Target, an ArdC-like antirestriction protein from Sphingomonadaceae: MLGIRRPFRGPDYHSLWATQRGADHRVGGSQAFYHTRDDYIQMPPFKVFHSADDYYATLAHEAVHLAGHESRLNRKTLISTSRADYARDELVAELGACFIGAIVGFKVEEREDHAAYLEHWLTALRNDKRAIFEAAREAQNAADYLLAMMLDQGG

Starting binder, a nanobody (VHH): QVQLVESGGGLVQPGGSLRLSCAASGFTFGNVMMSWVRQAPGEGFEWVSSIVRGREFNDGDSAKGRFTTSRDDAKNTLYLQMSNLQPEDTGVYYCATDKFGLEISEFTSWGQGTQVTVSS

The predicted pose of the binder on its target:
């Protein structure tokens, strides 16, 4: 039993929110995002999401962006004004959310259009295998970083 | 259906400023990439900027540093603040989008355009 992760249930989002304790977080609006210049995450209210998994998959995506801040993992694609780097960092965030969801127990496919968005970002990189591999590596780094913070909070 | 309506264009002297608006209906901005594209007379389309999730991109914009893209989610409206305008900025400015596209050739929804003329 010890080797089996309990499925993520309900509002056990405290561990994910711990990644934002040194930065502003906001609840409001109709969109989730990480604001790169001001270093904060905004989430719509929990109740407007179709499911808890939808909410936490969305939060994990934005937390992967947050992990890339210069004071953390310092991922250059996070702050670039290039469309190619935007596609790379979005792929990092989608893959990172997948890695986190596999460990924490939420279903990333509950996010609206997850599969279509992933396909789009992979296509946008024009099958540049080096960029796709680097995005997967950065996604794993972000997931490890965020999960380490979650475990420290759960003590 | 998706509709995009630009406004705010006009005649301005070199060094002047304009703020263009693009009112969107038939969808919520959400995670959709919204773009500004311009076209000088007799020329092809030139990407000016894009914005998604509050993150601006301008890698095809020779006006880098003079233009700022923003959006107002409550009004479902995209903005382009242009400053220090020069004659080479003259053209028709369009807002455009595609749910997934990053290239002009992929944009499926376009506004009618608004004319910007920078002239003495």
């Amino acid at each position: 039993m010890l080797g089996i992760r309990r499925p993520f249930r309900g509002p056990d989002y405290h561990s994910l929110w711990a990644t934002q304790r040194g930065a502003d977080h906001r609840v409001g609006g109709s969109q989730a995002f990480y604001h790169t210049r001001d270093d904060y995450i905004q989430m719509p209210p929990f109740k407007v999401f179709h499911s808890a998994d939808d909410y936490y998959a969305t939060l994990a995506h934005e937390a992967v962006h947050l992990a890339g801040h210069e004071s953390r993992l310092n991922r250059k694609t996070l702050i670039s004004t290039s469309r190619a780097d935007y596609a790379r960092d979005e792929l990092v965030a989608e893959l990172g959310a997948c890695f986190i969801g596999a460990i924490v127990g939420f279903k990333v496919e509950e996010r609206e259009d997850h599969a279509a968005y992933l396909e789009h970002w992979l296509t946008a990189l024009r099958n540049d295998k080096r960029a796709i591999f680097e995005a997967a590596r950065e996604a794993q780094n972000a997931a490890d970083y965020l999960l380490a913070m979650m475990l420290d909070q759960g003590g | 259906q998706v509709q995009l309506v630009e406004s705010g264009g006009g005649l301005v002297q070199p060094g002047g400023s304009l703020r263009l608006s693009c009112a969107a209906s038939g969808f919520t901005f959400g995670n959709v990439m919204m773009s500004w594209v311009r076209q000088a007379p007799g020329e092809g389309f030139e990407w000016v900027s894009s914005i998604v999730r509050g993150r601006e991109f301008n890698d095809g914009d020779s006006a880098k540093g003079r233009f700022t893209t923003s959006r107002d989610d409550a009004k479902n409206t995209l903005y382009l603040q242009m400053s220090n305008l020069q004659p080479e900025d003259t053209g028709v400015y369009y807002c455009a989008t595609d749910k997934f596209g990053l290239e002009i050739s992929e944009f499926t929804s376009w506004g009618q355009g608004t004319q910007v003329t920078v002239s003495s």

The site centered on target Thr77 to Tyr86, engaged mainly by the binder's CDR2, and on helical target residues Asp113 to Trp121, engaged mainly by CDR3. Target Gln31 and Phe33 provided further contacts. Numbering is sequential along each chain and follows no antibody scheme. No experimental data underlie these structures or binding outcomes; all are predictions.

Round 1 introduced Arg53Val into CDR2 of the starting design, where the arginine lay against target Phe33 and formed salt bridges with target Glu62 and Glu90. The variant ranked higher for predicted binding and became the working design. Val53 kept only the Phe33 contact, and binder Arg55 gained one with target Tyr86, while hydrogen bonds to target Gln31 and Thr81 were lost. A compact side chain may have seated the loop well enough to outweigh the lost polar interactions.

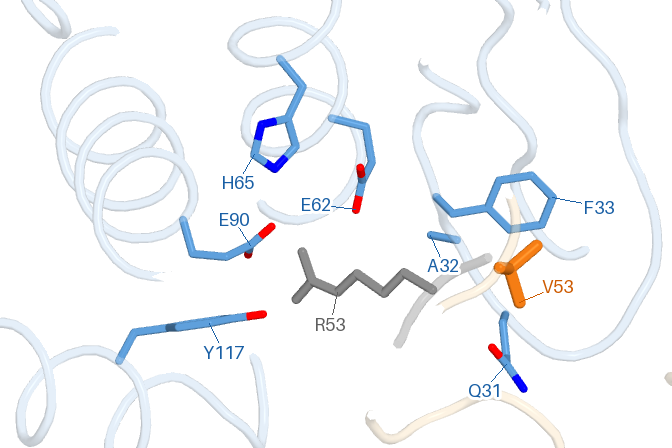
Arg53Val near target Phe33, Glu62 and Glu90, with the old side chain gray, the new one orange and target residues blue. Throughout, dashed lines are the polar contacts of just the one model drawn; the text counts only contacts that most of the models share.

Round 2 tested Phe100Trp in CDR3, where the phenylalanine touched target Asp113 and Ala116 and its backbone hydrogen-bonded to target His120. As modeled, the substitution appeared to impair binding and was dropped. Tryptophan contacted target Ala116, Tyr117, His120 and Trp121 but lacked the hydrogen bond. Binder Leu102 lost target Tyr86, and binder Glu103 lost its salt bridge with target Arg83, suggesting that the larger ring displaced CDR3 in this background.

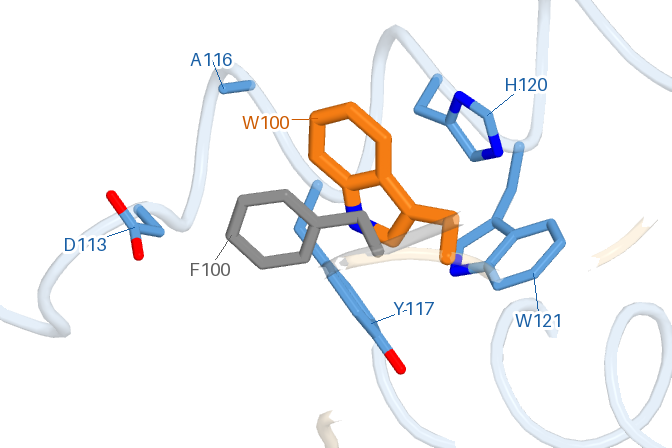
Phe100Trp with target Asp113, Ala116, Tyr117, His120 and Trp121.

In round 3, Val53Met replaced the valine resting on target Phe33. Predicted association was strongly disfavored relative to the working design, so valine stayed. No reliable pose emerged to explain this, although a long, flexible side chain may fit poorly here.

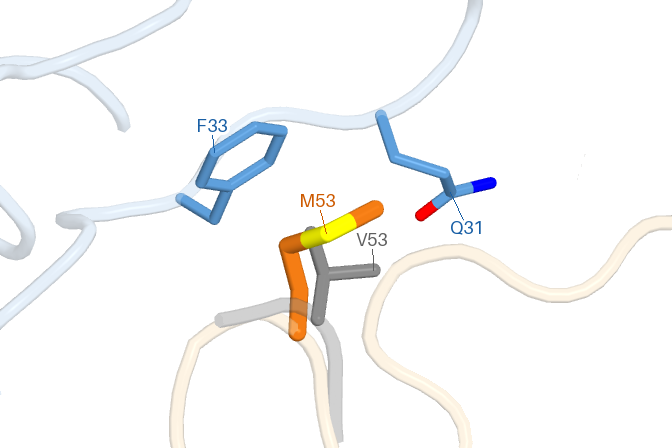
Val53Met beside target Gln31 and Phe33.

Round 4 made Leu102Trp in CDR3, where the leucine contacted target Tyr86 and Ala87 and its backbone bonded to target Arg83. The model estimated that binding diminished, and leucine was retained. Tryptophan kept the backbone bond and reached target Ala84, Trp121 and Ala124, but left Tyr86, and the binder's Glu103 salt bridge disappeared. Its bulk probably cost more than the added contacts returned.

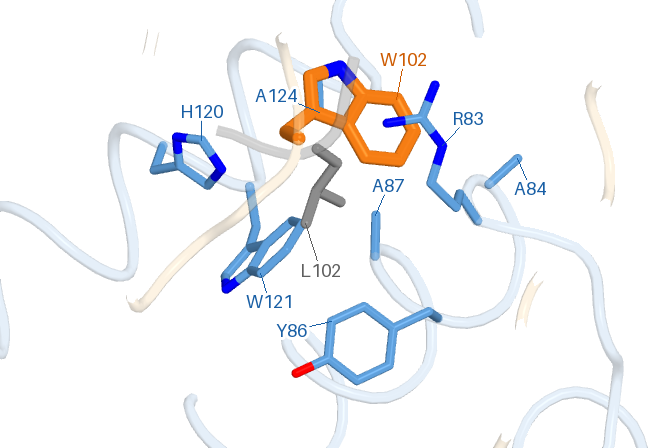
Leu102Trp among target Arg83, Tyr86, Ala87 and Trp121.

Round 5 examined Phe57Leu in CDR2, where the ring lay against target Thr81, Ser82, Arg83 and Tyr86. Benchmarked against the working design, the variant ranked higher for predicted binding and was carried forward. Leucine kept all these contacts except Ser82. Binder Asn58 and Asp59 regained hydrogen bonds to target Thr81, and binder Gly54 gained one to target Thr36. The smaller hydrophobic side chain plausibly let CDR2 settle closer.

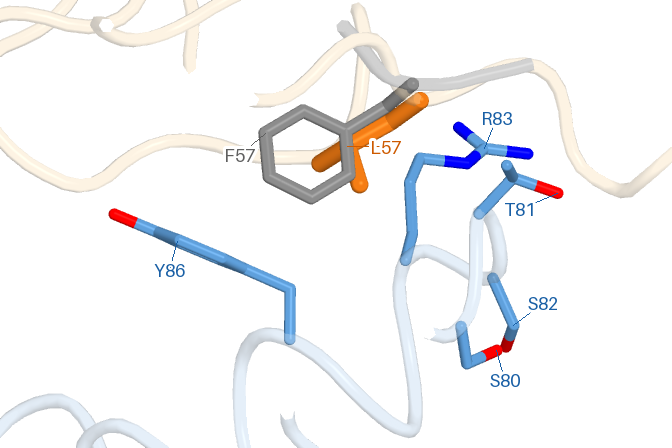
Phe57Leu with target Thr81, Ser82, Arg83 and Tyr86.

Round 6 tried Leu102Ile, at a leucine now touching target Arg83, Tyr86 and Trp121. The modeled substitution appeared to leave binding unaffected and was not adopted. Isoleucine reproduced those contacts and the backbone bond to Arg83, consistent with its similar size and hydrophobicity.

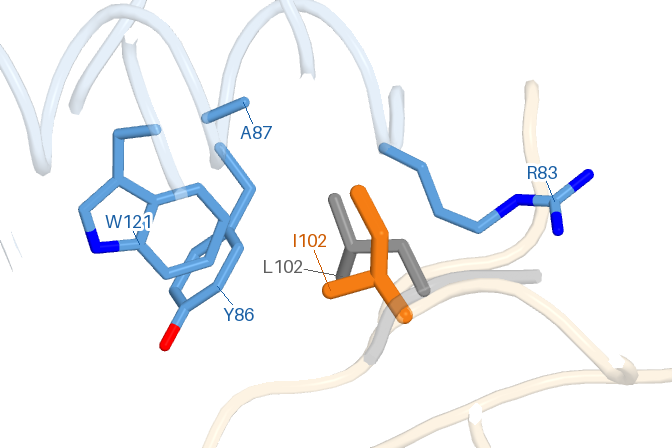
Leu102Ile with target Arg83, Tyr86 and Trp121.

In round 7, Asn58Gly altered a CDR2 residue that hydrogen-bonded to target Thr81 through both backbone and side chain. Computed association was disfavored, and asparagine stayed. Glycine kept only the backbone bond, while binder Asp59 lost its own bond to Thr81 and binder Glu103 lost its salt bridge. Removing the side chain and adding flexibility likely loosened this segment.

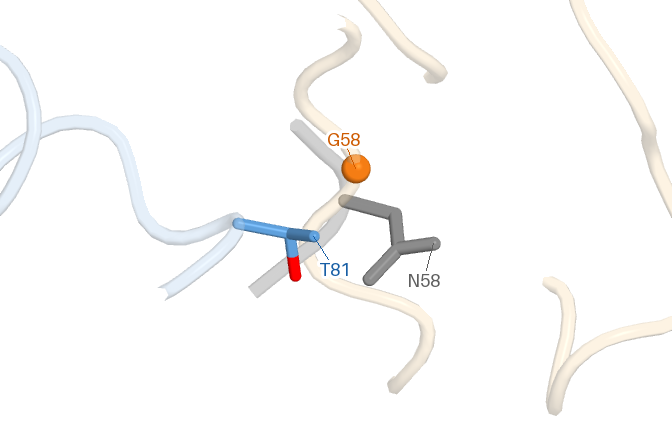
Asn58Gly beside target Thr81.

Round 8 introduced Leu57His, where the leucine nestled against target Thr81, Arg83 and Tyr86. The model estimated weaker binding, and the variant was set aside. Histidine only grazed Thr81, and binder Asn58 and Asp59 each lost a hydrogen bond to that residue. The polar ring seemed a poor replacement for leucine, despite new target contacts from binder Phe27 and Phe29.

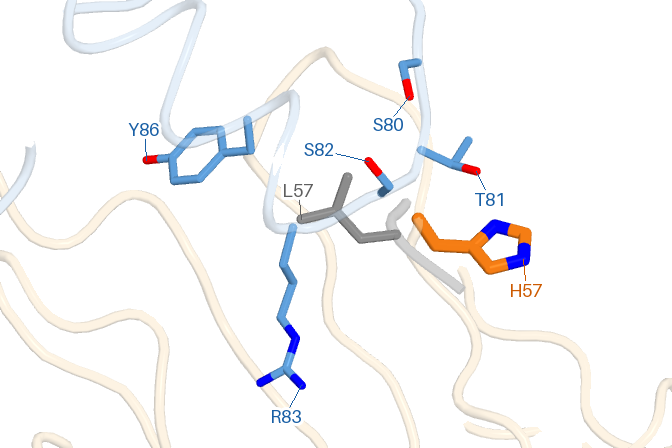
Leu57His with target Thr81, Arg83 and Tyr86.

Round 9 placed Leu57Asp among the same target residues. The variant ranked far below the working design for predicted binding and was discarded. It could not be placed with confidence, but burying a charge where leucine had packed would probably be costly.

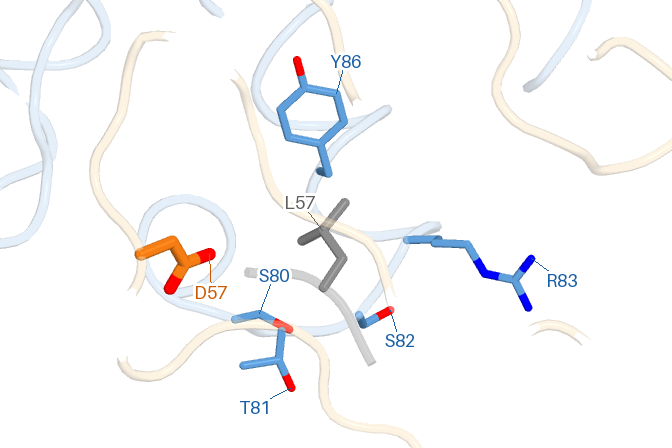
Leu57Asp laid onto the earlier design's pose, with target Thr81, Arg83 and Tyr86.

Round 10 tested Leu57Thr at that same contact. As modeled, it appeared to impair binding severely and was not kept. No dependable pose resulted; the short, branched, partly polar side chain may have failed to fill leucine's space.

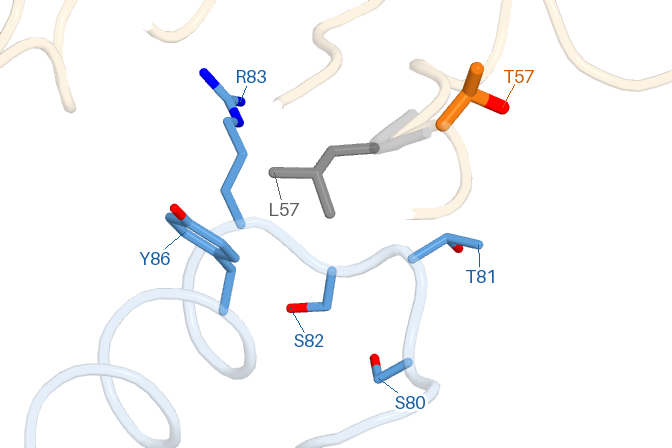
Leu57Thr overlaid on the earlier design's pose, with target Thr81, Arg83 and Tyr86.

In round 11, Leu57Gln again replaced the leucine lying against target Thr81, Arg83 and Tyr86. Predicted association was strongly disfavored, and leucine remained. Glutamine touched Thr81 and Tyr86 but not Arg83. Binder Arg55 lost its packing against target Leu78 and its bond to target Ser80, and binder Asn58 lost its backbone pairing with Thr81. The amide apparently unsettled the neighboring CDR2 interactions.

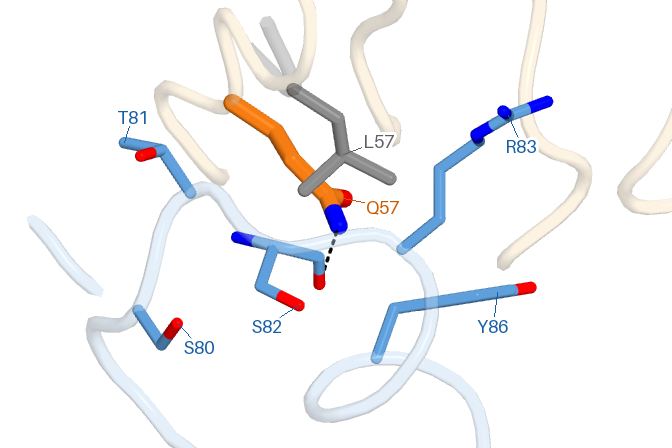
Leu57Gln with target Ser80, Thr81, Arg83 and Tyr86.

Round 12 made Leu57Glu in the same surroundings. The model estimated that binding fell sharply, and the working design was unchanged. With no trustworthy pose, contacts could not be assigned, but nearby target Arg83 seemingly did not compensate for introducing an acid.

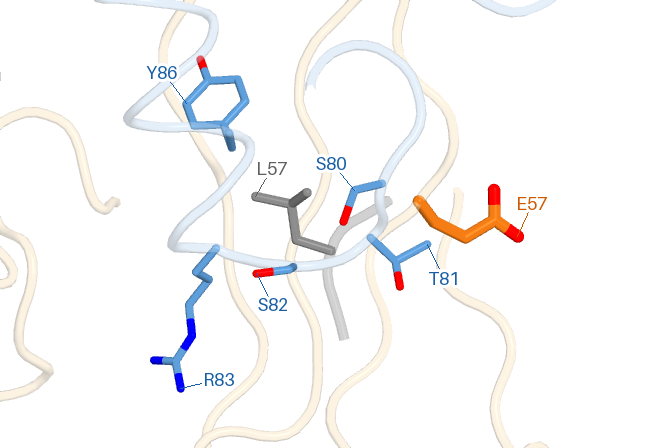
Leu57Glu laid onto the earlier design's pose, with target Thr81, Arg83 and Tyr86.

Round 13 applied Phe100Trp to the working design, whose phenylalanine now touched target Tyr117 and His120, with a backbone bond to the latter. The variant ranked higher for predicted binding and was adopted. Tryptophan preserved these interactions and added target Asp113 and Ala116, with no losses elsewhere. Only Phe57Leu distinguished this background from that of round 2, so it may have positioned the binder to accommodate the larger ring.

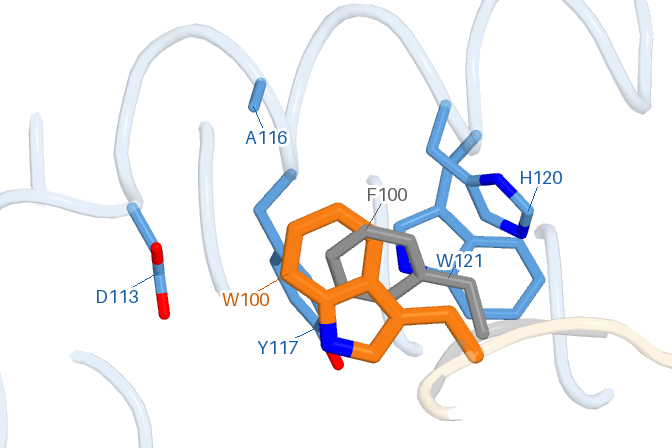
Phe100Trp with target Asp113, Ala116, Tyr117 and His120.

Round 14 examined Val53His, at the valine contacting target Phe33. Modeled binding appeared essentially unaffected, and valine was retained. Histidine kept Phe33 and also reached target Gln31, suggesting that a compact ring was tolerated but that the extra contact added little.

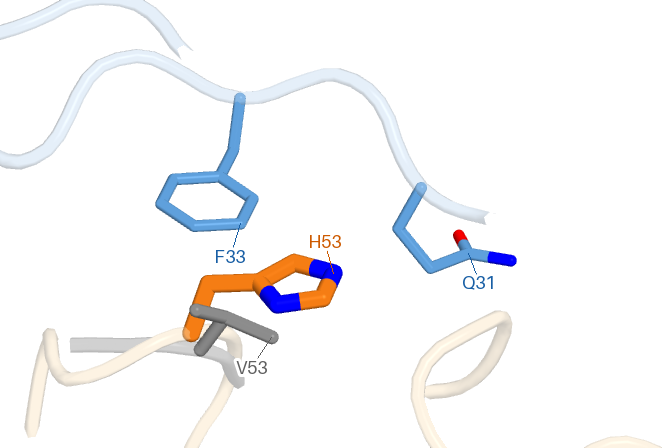
Val53His beside target Gln31 and Phe33.

In round 15, Val53Ala shortened the same side chain against target Phe33. Predicted association was on par with the working design, which stood. Alanine still touched Phe33, and the backbone of binder Thr28 gained a bond to target Gln31. A small contact apparently sufficed here.

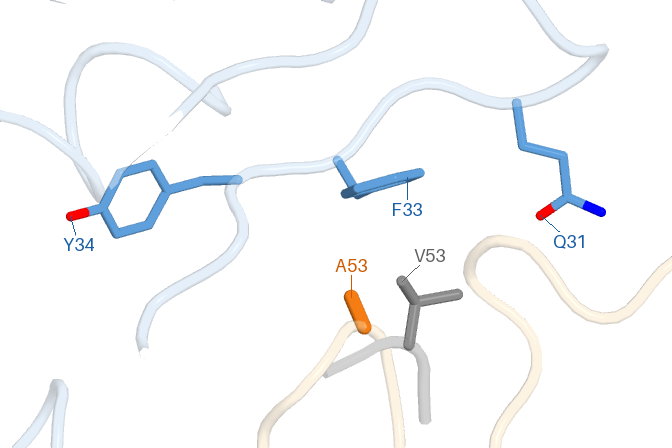
Val53Ala with target Gln31, Phe33 and Tyr34.

Round 16 tried Gly30Ala in CDR1, where the glycine only brushed target Gln31. The model estimated no appreciable change in binding, and glycine stayed. Alanine made the same marginal contact, probably because the position lay at the rim of the interface.

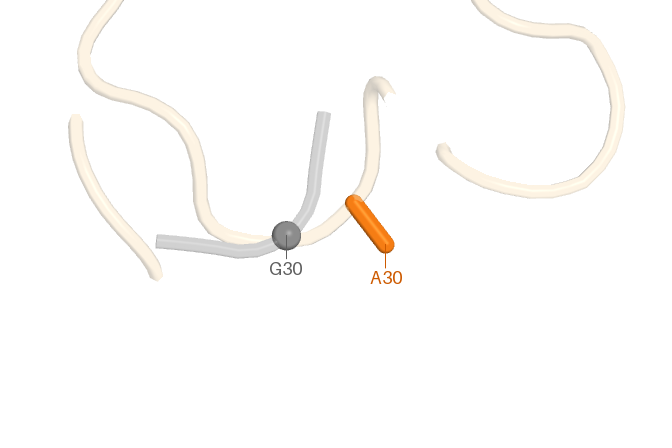
Gly30Ala, with the old binder laid onto the new pose and no target residue close enough to draw.

The best design overall was Arg53Val/Phe57Leu/Phe100Trp. It ranked far above the start for predicted binding, and its interface was modeled with moderate confidence.

Final sequence: QVQLVESGGGLVQPGGSLRLSCAASGFTFGNVMMSWVRQAPGEGFEWVSSIVVGRELNDGDSAKGRFTTSRDDAKNTLYLQMSNLQPEDTGVYYCATDKWGLEISEFTSWGQGTQVTVSS

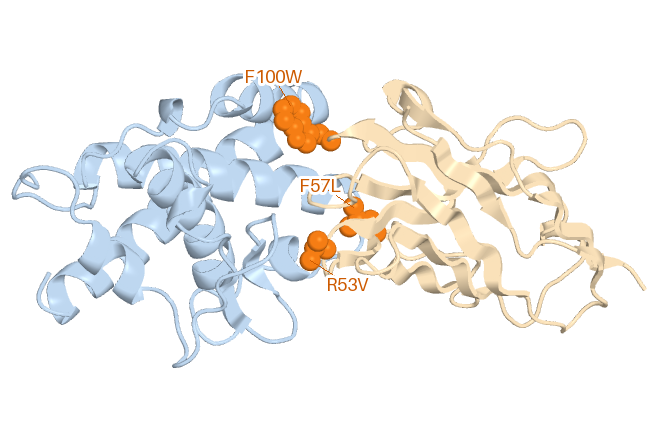
The final complex, with the target pale blue, the binder pale orange and the side chains changed by Arg53Val/Phe57Leu/Phe100Trp as orange spheres.

The predictions favored a binder anchored around target Thr81, Arg83 and Tyr86. In CDR2, this meant leucine at position 57, supported by Arg55 bonding to the target backbone, Asn58 pairing with Thr81 and Asp59 forming a salt bridge with Arg83. Binder position 53 accepted valine, alanine or histidine against target Phe33. In CDR3, they favored leucine or isoleucine at 102 and tryptophan at 100, the latter with Leu57 but not Phe57. Binder Lys99 and Glu103, never varied, supplied salt bridges to target Asp113 and Arg83. The predictions argued against polar or acidic residues at binder position 57, long arginine or methionine side chains at 53, glycine at 58 and tryptophan at 102.